Antibody variants against an Acidocella BLUF domain-containing protein

The target is a BLUF domain-containing protein from Acidocella. The site lies on helices and loops toward its C-terminal end, where aromatic and acidic side chains sit close together.

Target sequence: MPYSLLYVSRTLLKFPAGNAEVKNIVAVSLARNAGLDVTGALISTPSYFAQVLEGAQPAVAELMSSIRRDQRHAEVKILTEGEVPVRRFSNWSMAYSGYATYVDDYIEPFFALASPAQAARLSQRLIQLMLEFTRQEPGMKPGPSRL

Starting antibody Fv: VH: DVQLQESGPSLVKPSQTLSLTCSVTGDLISLQSWSWIRKFPGNRLEYMGYVKLSGITGYNPSLKSRISITRDTSKNQYYLDLNSVTTEDTATYYCANGPLEYWGQGTLVTVSA VL: DIVLTQSPATLSVTPGNSVSLSCRASQSVSNQLHWYQQKSHESPRLLIKAASVRVSGIPSRFSGSGSGTDFTLSINSVETEDFGMYFCQQVGGFPPTFGGGTKLEIK

Predicted complex (target, then binder):
Amino acid sequence: MPYSLLYVSRTLLKFPAGNAEVKNIVAVSLARNAGLDVTGALISTPSYFAQVLEGAQPAVAELMSSIRRDQRHAEVKILTEGEVPVRRFSNWSMAYSGYATYVDDYIEPFFALASPAQAARLSQRLIQLMLEFTRQEPGMKPGPSRL
Amino acid sequence: DVQLQESGPSLVKPSQTLSLTCSVTGDLISLQSWSWIRKFPGNRLEYMGYVKLSGITGYNPSLKSRISITRDTSKNQYYLDLNSVTTEDTATYYCANGPLEYWGQGTLVTVSA
Amino acid sequence: DIVLTQSPATLSVTPGNSVSLSCRASQSVSNQLHWYQQKSHESPRLLIKAASVRVSGIPSRFSGSGSGTDFTLSINSVETEDFGMYFCQQVGGFPPTFGGGTKLEIK
């Protein structure tokens, strides 16, 4: 069964200059995650990152070790992790990169006090947003892997 | 599931303050941003403002001298106060979460002498 | 404020046919444009976010397209439950603003 991990973090990038760094993150991630058979999605806003990673547990753990050491963000919080029955993401892609404040509303609560039950529900809401942003109909918009 | 319910007077006299309450169930208001929106006769929607989980507010400039959005986390409620109302403030008022995914049922407020 | 102009104001359609609803912004909002449906005596329902991202549970006959200033909501094979008001909303600037709406009605 695939292993799934969801984390959030505060970005240390400064925008708009940080957009170039986000493009670099996406380019490196596309190649590396494909090579590890890891799928998922990344969100970047001027305040936060959020990411889900799916794949073999050793591959996800290796990526998380690298992610925890990355100096482009801080306060990394793992929200959920464990085996899931099936993959929900068919590839790895950038789900969102932009400035809309409503996207922050999906992430900010994890930096406040929440009960375990509230954190679980909020985590599912965030995963659902990432699924919605990555499940675009053909021909509507370029795939999330471009920059 | 998250549910929102507006409550308050259905009739307010001109020059008075319109005060509405949004009661939230199924989530803690301290964990999200929350908004007020109104719909005028003729189907025109207006975003009024928000309160963030930090307590910071943002108001539509057209209302900023008259509007106040506050919250009481112990009651899981947030509030709209609109000062110095006129008949032009007659509308259906909605509370909603920040992304506008969950909306209350709406409450019609009529401003009339 | 960023003005959103929706056209047409009213659109009459026979169920089974397809329609397109237009929303034009007074300045670029990038892809930060949402679509809502509001039926009589109901609250608005979010259909499409970020111009083209269909919300979970929304039928696949709904789709959105466009960026910058010109946006379209398409409904393929309209069903009887689709009749009602449709509003676009931009969140690229503050305050967020709504279009005047398009009424979709039975022909």

Every structure and outcome here is computed rather than measured. Numbering runs sequentially along each chain, not by an antibody scheme. Binder residues are marked VH or VL, and unmarked residues belong to the target.

Variant 1 swaps VL valine 53 to phenylalanine in CDR-L2, where the valine rests against the target's Glu132 and Phe133. Predicted binding is about the same, and the starting design remains the running best. The pose shifts and the ring keeps only the Glu132 contact, so its extra bulk seems to add nothing useful.

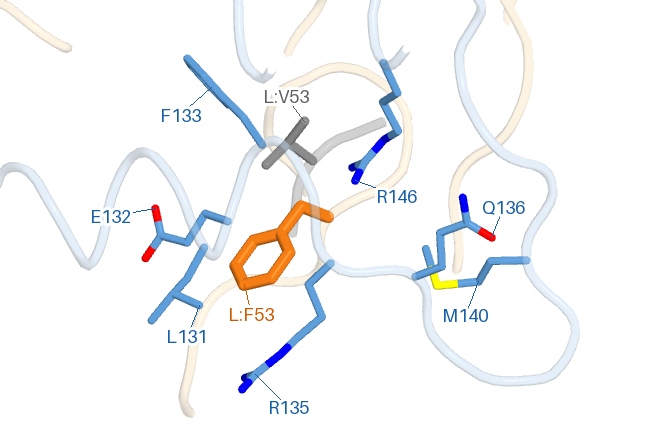
VL valine 53 to phenylalanine near Glu132 and Phe133, with the old side chain gray, the new one orange and target residues blue. In every panel, a dashed line is a polar contact in that particular model; only those that persist from model to model count as bonds in the text.

Variant 2 pairs VH isoleucine 29 to valine in CDR-H1 with VH glutamate 101 to threonine in CDR-H3. The isoleucine has no stable target contact, while the glutamate hydrogen-bonds to Tyr106. Predicted binding is stronger, and both swaps enter the running best. The valine makes no stable contact either, and the threonine only grazes Tyr106. Removing a partly buried charge may outweigh the lost hydrogen bond, but neither swap is tested alone.

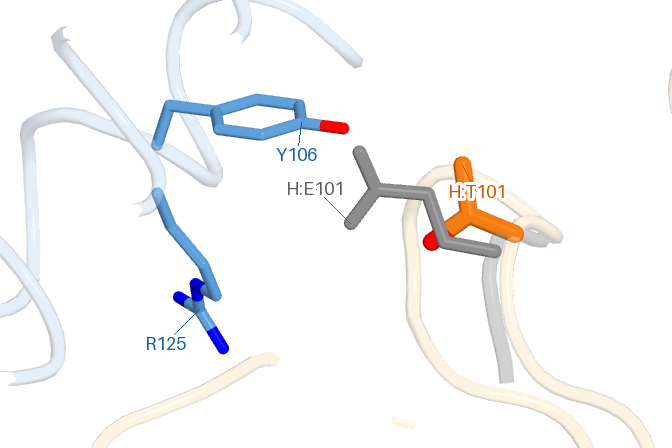
VH glutamate 101 to threonine, with Tyr106 and Arg125.

Variant 3 changes VH leucine 28 to phenylalanine in CDR-H1 and VH proline 99 to methionine in CDR-H3. The leucine lies against Gln118, and the proline against Tyr102, Asp105 and Tyr106. The pair weakens predicted binding and is dropped. In a shifted pose, the phenylalanine only brushes Gln118 and the methionine loses Asp105. VL Lys49 also stops packing against Glu132, and VL Ser56 loses a hydrogen bond to Gln128. The larger side chains may be displacing the whole Fv.

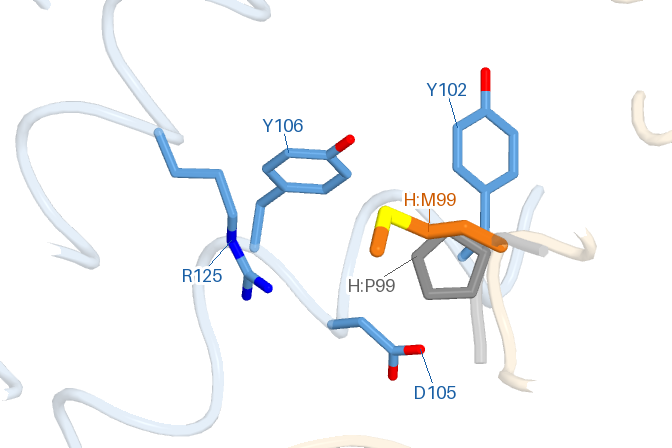
VH proline 99 to methionine, with Tyr102, Asp105 and Tyr106.

Variant 4 combines VH proline 99 to phenylalanine with VL serine 52 to aspartate in CDR-L2. The proline has the same partners as before, and the serine skims Gln136. Predicted binding is much weaker, so neither swap stays. No reliable pose emerges to explain why, though a large ring might crowd the tyrosines, or the aspartate might be repelled by nearby target glutamates.

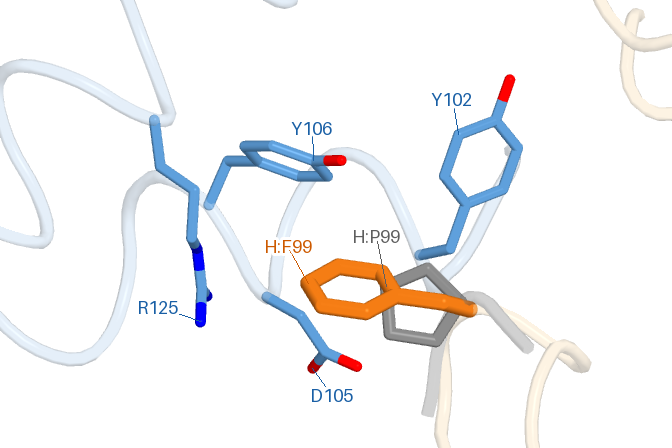
VH proline 99 to phenylalanine, with Tyr102, Asp105 and Tyr106.

Variant 5 swaps VL asparagine 31 to serine, at a CDR-L1 position with no lasting target contact. Predicted binding is essentially unchanged, and the running best stands. The serine finds no partner either, which probably accounts for the indifference.

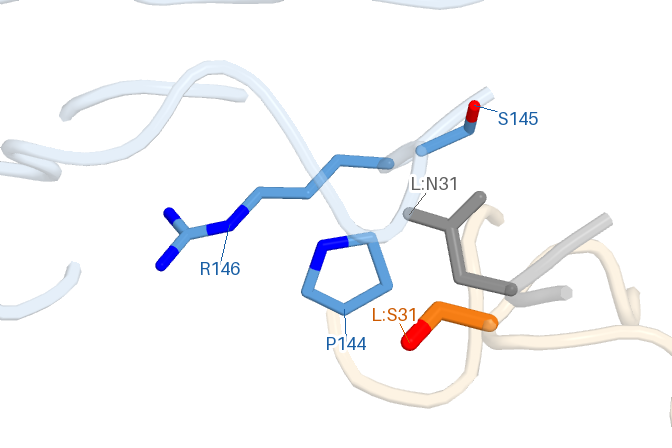
VL asparagine 31 to serine, with Pro144, Ser145 and Arg146.

Variant 6 swaps VH leucine 53 to proline in CDR-H2, where the leucine leans on Glu108. Predicted binding comes out weaker, and the leucine stays. The pose is too uncertain to read, but proline could both shorten the nonpolar reach and distort the loop backbone.

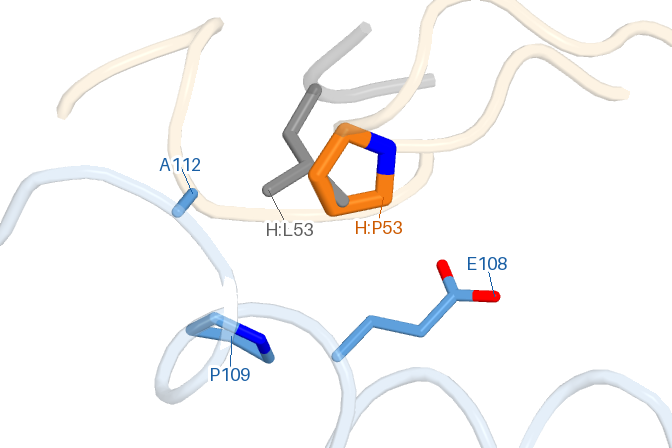
VH leucine 53 to proline, with Glu108, Pro109 and Ala112.

Variant 7 changes VH lysine 52 to asparagine, also in CDR-H2. The lysine forms salt bridges with Asp105 and Glu108. This single swap makes predicted binding much weaker and is discarded. The antibody can no longer be placed with confidence. A short, neutral amide presumably cannot replace a long, positive side chain between two carboxylates.

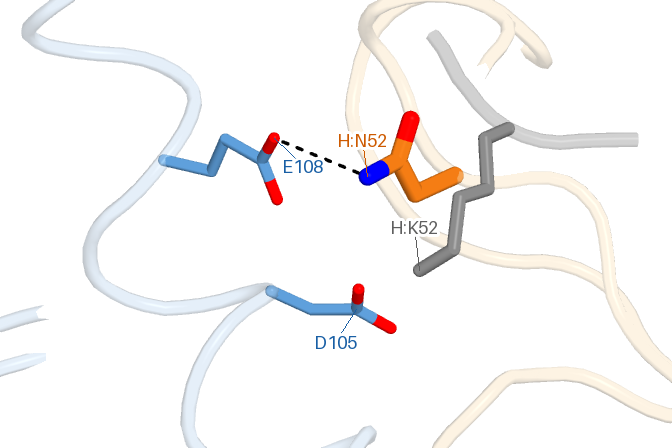
VH lysine 52 to asparagine, with Asp105 and Glu108.

Variant 8 swaps VL glutamine 32 to aspartate in CDR-L1, where the glutamine hydrogen-bonds to Tyr96. With stronger predicted binding, this becomes the running best. The aspartate keeps that bond, and VL Ala50 now meets Phe133. A carboxylate may accept the tyrosine's hydroxyl hydrogen more strongly than an amide does.

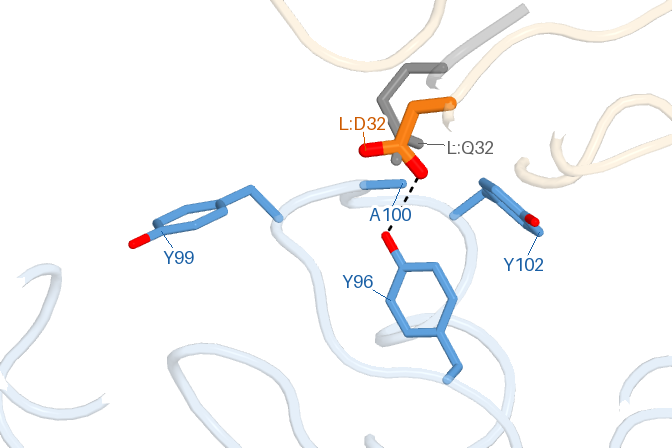
VL glutamine 32 to aspartate, with Tyr96, Tyr99 and Tyr102.

Variant 9 changes VH leucine 28 to isoleucine and VH leucine 53 to isoleucine. In the running best, the first grazes Gln118 and the second sits against Glu108 and Pro109. Predicted binding hardly moves, so both leucines remain. The isoleucines keep those contacts, while VH Leu31 gains Ala114 and VH Lys52 loses its bridge to Glu108. The gain and loss may offset each other.

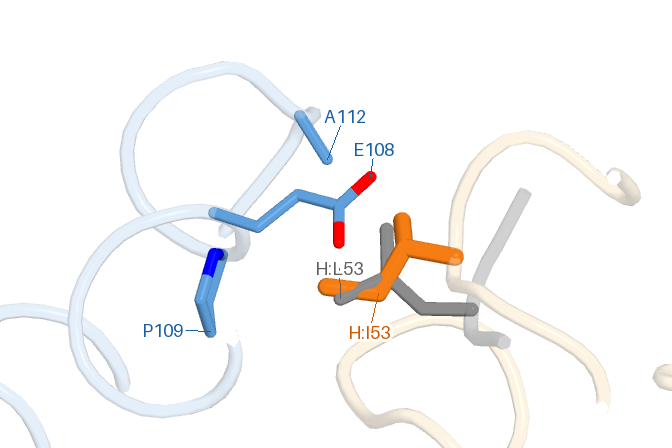
VH leucine 53 to isoleucine, with Glu108, Pro109 and Ala112.

Variant 10 pairs VL serine 52 to leucine with VL arginine 54 to histidine in CDR-L2. The serine lightly touches Glu137, and the arginine does the same to Pro138. The result is weaker predicted binding, and the pair is set aside. The leucine just reaches Lys141, and the histidine has no stable partner. Such faint contacts explain little, although losing a positive charge near an acidic stretch could matter.

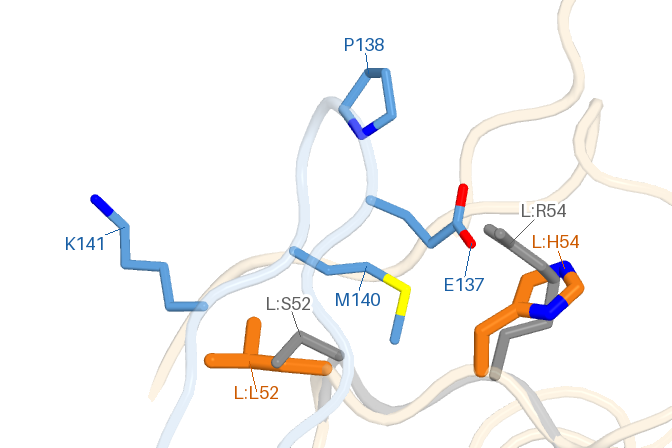
VL arginine 54 to histidine and VL serine 52 to leucine, with Glu137, Pro138 and Lys141.

Variant 11 combines VL asparagine 31 to serine with VL aspartate 32 to glutamate. The asparagine has no regular partner, and the aspartate hydrogen-bonds to Tyr96. Predicted binding is much stronger, and both swaps carry into the running best. The serine stays unengaged, while the glutamate both bonds to Tyr96 and packs against it. Elsewhere VH Leu31 gains packing with Ala114 and VL Ser56 with Glu132, as VL Ala50 leaves Phe133. Since the serine alone changes little in variant 5, the glutamate's extra methylene is the likelier cause.

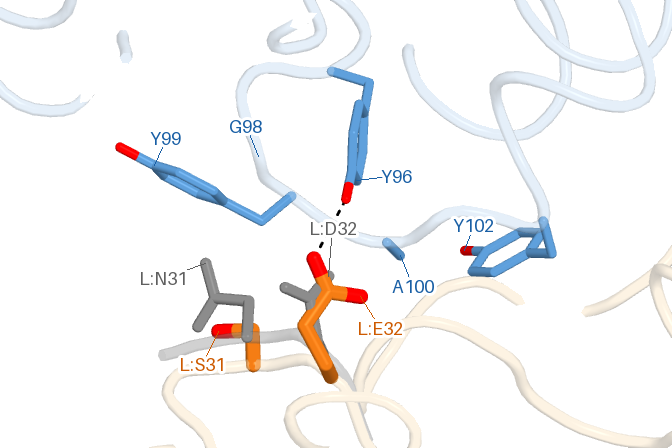
VL aspartate 32 to glutamate and VL asparagine 31 to serine, with Tyr96, Tyr99 and Tyr102.

Variant 12 changes VH glutamine 32 to arginine in CDR-H1 and VL glutamate 32 to aspartate. The glutamine brushes Asp105, Pro109, Leu122 and Arg125, and the glutamate holds Tyr96. Predicted binding turns much weaker, leaving the running best in place. There is no trustworthy pose. The shorter acid plausibly gives up packing with Tyr96, and the arginine may be crowded or repelled by Arg125.

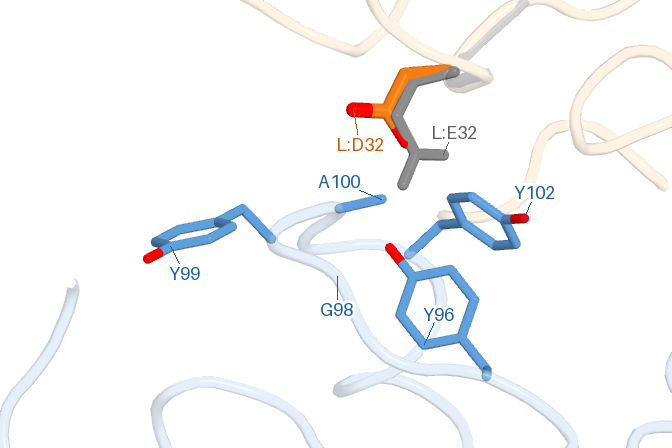
VL glutamate 32 to aspartate, laid onto the earlier design's pose, with Tyr96, Tyr99 and Tyr102.

Variant 13 pairs VH leucine 31 to phenylalanine in CDR-H1 with VL arginine 54 to glutamine. The leucine contacts Ala114 and Gln118, and the arginine now forms a salt bridge with Glu137. Much weaker predicted binding follows, and neither swap is kept. The ring adds Pro109, Leu113 and Leu122, and VH Leu28 gains Arg121 and Leu122. However, the glutamine has no steady partner, VH Asp27 loses its bridge to Arg125, and Asp105 parts from both VH Lys52 and VH Pro99. Added packing apparently fails to repay the lost salt bridges.

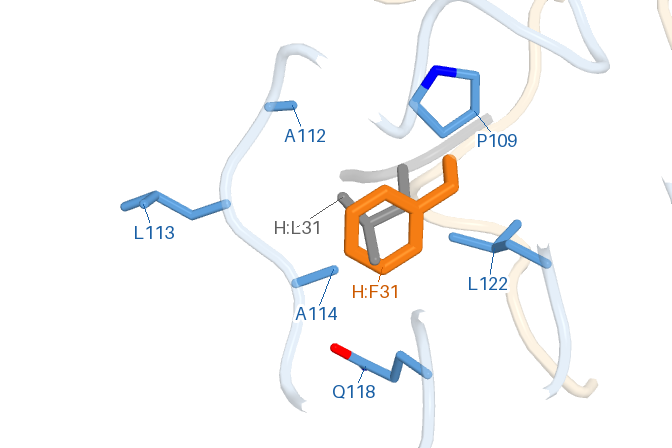
VH leucine 31 to phenylalanine, with Pro109, Leu113, Ala114, Gln118 and Leu122.

Variant 14 swaps VL glutamate 32 to methionine and VL valine 53 to leucine. The glutamate bonds to and lies against Tyr96, and the valine meets Glu132 and Phe133. Predicted binding is much weaker, and the running best holds. In a shifted pose, the methionine touches Tyr96 and Phe133 without a hydrogen bond, and the leucine trades Phe133 for Gln136. VH gains some packing but loses the bridges from VH Asp27 to Arg125 and VH Lys52 to Asp105, while VL Ser56 loses its backbone hydrogen bond to Glu132. These polar losses probably dominate, whichever swap causes them.

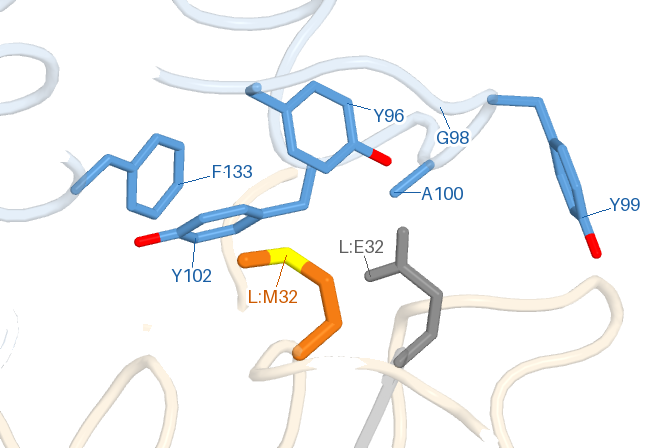
VL glutamate 32 to methionine, with Tyr96, Tyr102 and Phe133.

Variant 15 combines VH leucine 53 to isoleucine with VL valine 55 to histidine in CDR-L2. The leucine rests on Glu108 and Pro109, and the valine grazes Glu132. Predicted binding stays about level, and the swaps are not adopted. Both new residues keep the old contacts. VL Lys49 gains Leu129, while it and VL Ser56 lose packing with Glu132, a rearrangement that seems to matter little.

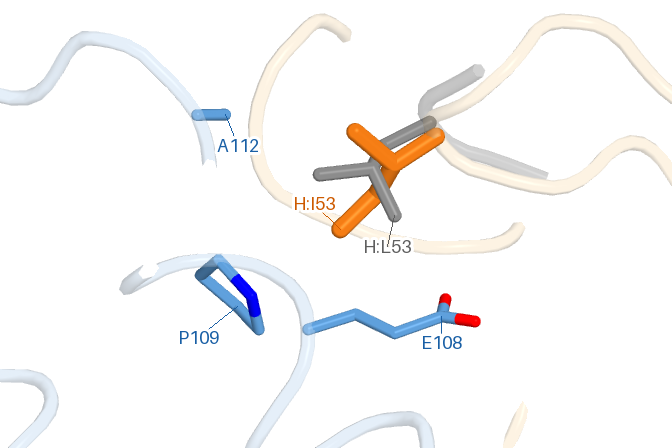
VH leucine 53 to isoleucine, beside Glu108, Pro109 and Ala112.

The overall best is variant 11, with a confidently modelled interface and much stronger predicted binding than the start. It carries VH isoleucine 29 to valine, VH glutamate 101 to threonine, VL asparagine 31 to serine and VL glutamine 32 to glutamate.

Final sequence: VH: DVQLQESGPSLVKPSQTLSLTCSVTGDLVSLQSWSWIRKFPGNRLEYMGYVKLSGITGYNPSLKSRISITRDTSKNQYYLDLNSVTTEDTATYYCANGPLTYWGQGTLVTVSA VL: DIVLTQSPATLSVTPGNSVSLSCRASQSVSSELHWYQQKSHESPRLLIKAASVRVSGIPSRFSGSGSGTDFTLSINSVETEDFGMYFCQQVGGFPPTFGGGTKLEIK

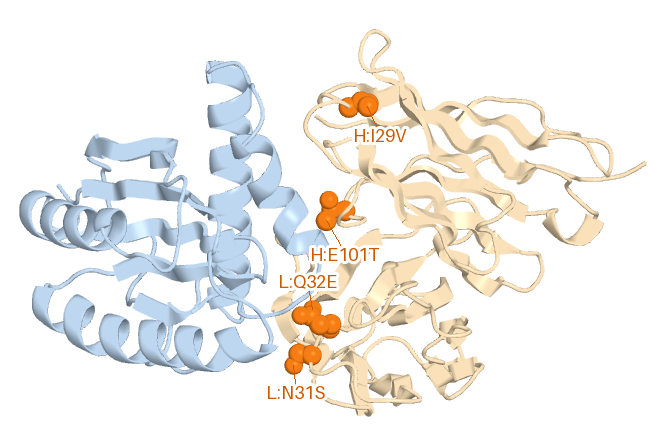
The final complex, with the target pale blue, the binder pale orange and side chains that differ from the start as orange spheres.

Against this target, the predictions favor well-placed charges around compact packing. The clearest preferences are a long, positive side chain at VH 52, bridging Asp105 and Glu108, and an acid at VL 32, ideally glutamate, against Tyr96. In the final model, further salt bridges join VH Asp27 to Arg125, VL framework Lys49 to Glu132 and VL Arg54 to Glu137, while VH Ser33 hydrogen-bonds to Asp105. VH Pro99 covers Tyr102 and Tyr106, with VL His34 and VL Val91 also against Tyr102. Leucine or isoleucine suits VH 53, and valine suffices at VL 53.

The predictions disfavor asparagine at VH 52 and proline at VH 53. On the less certain evidence of paired swaps, they favor threonine over glutamate at VH 101, and argue against enlarging VH Pro99 or replacing VL Arg54. They also warn against gaining nonpolar contact at the cost of salt bridges and hydrogen bonds.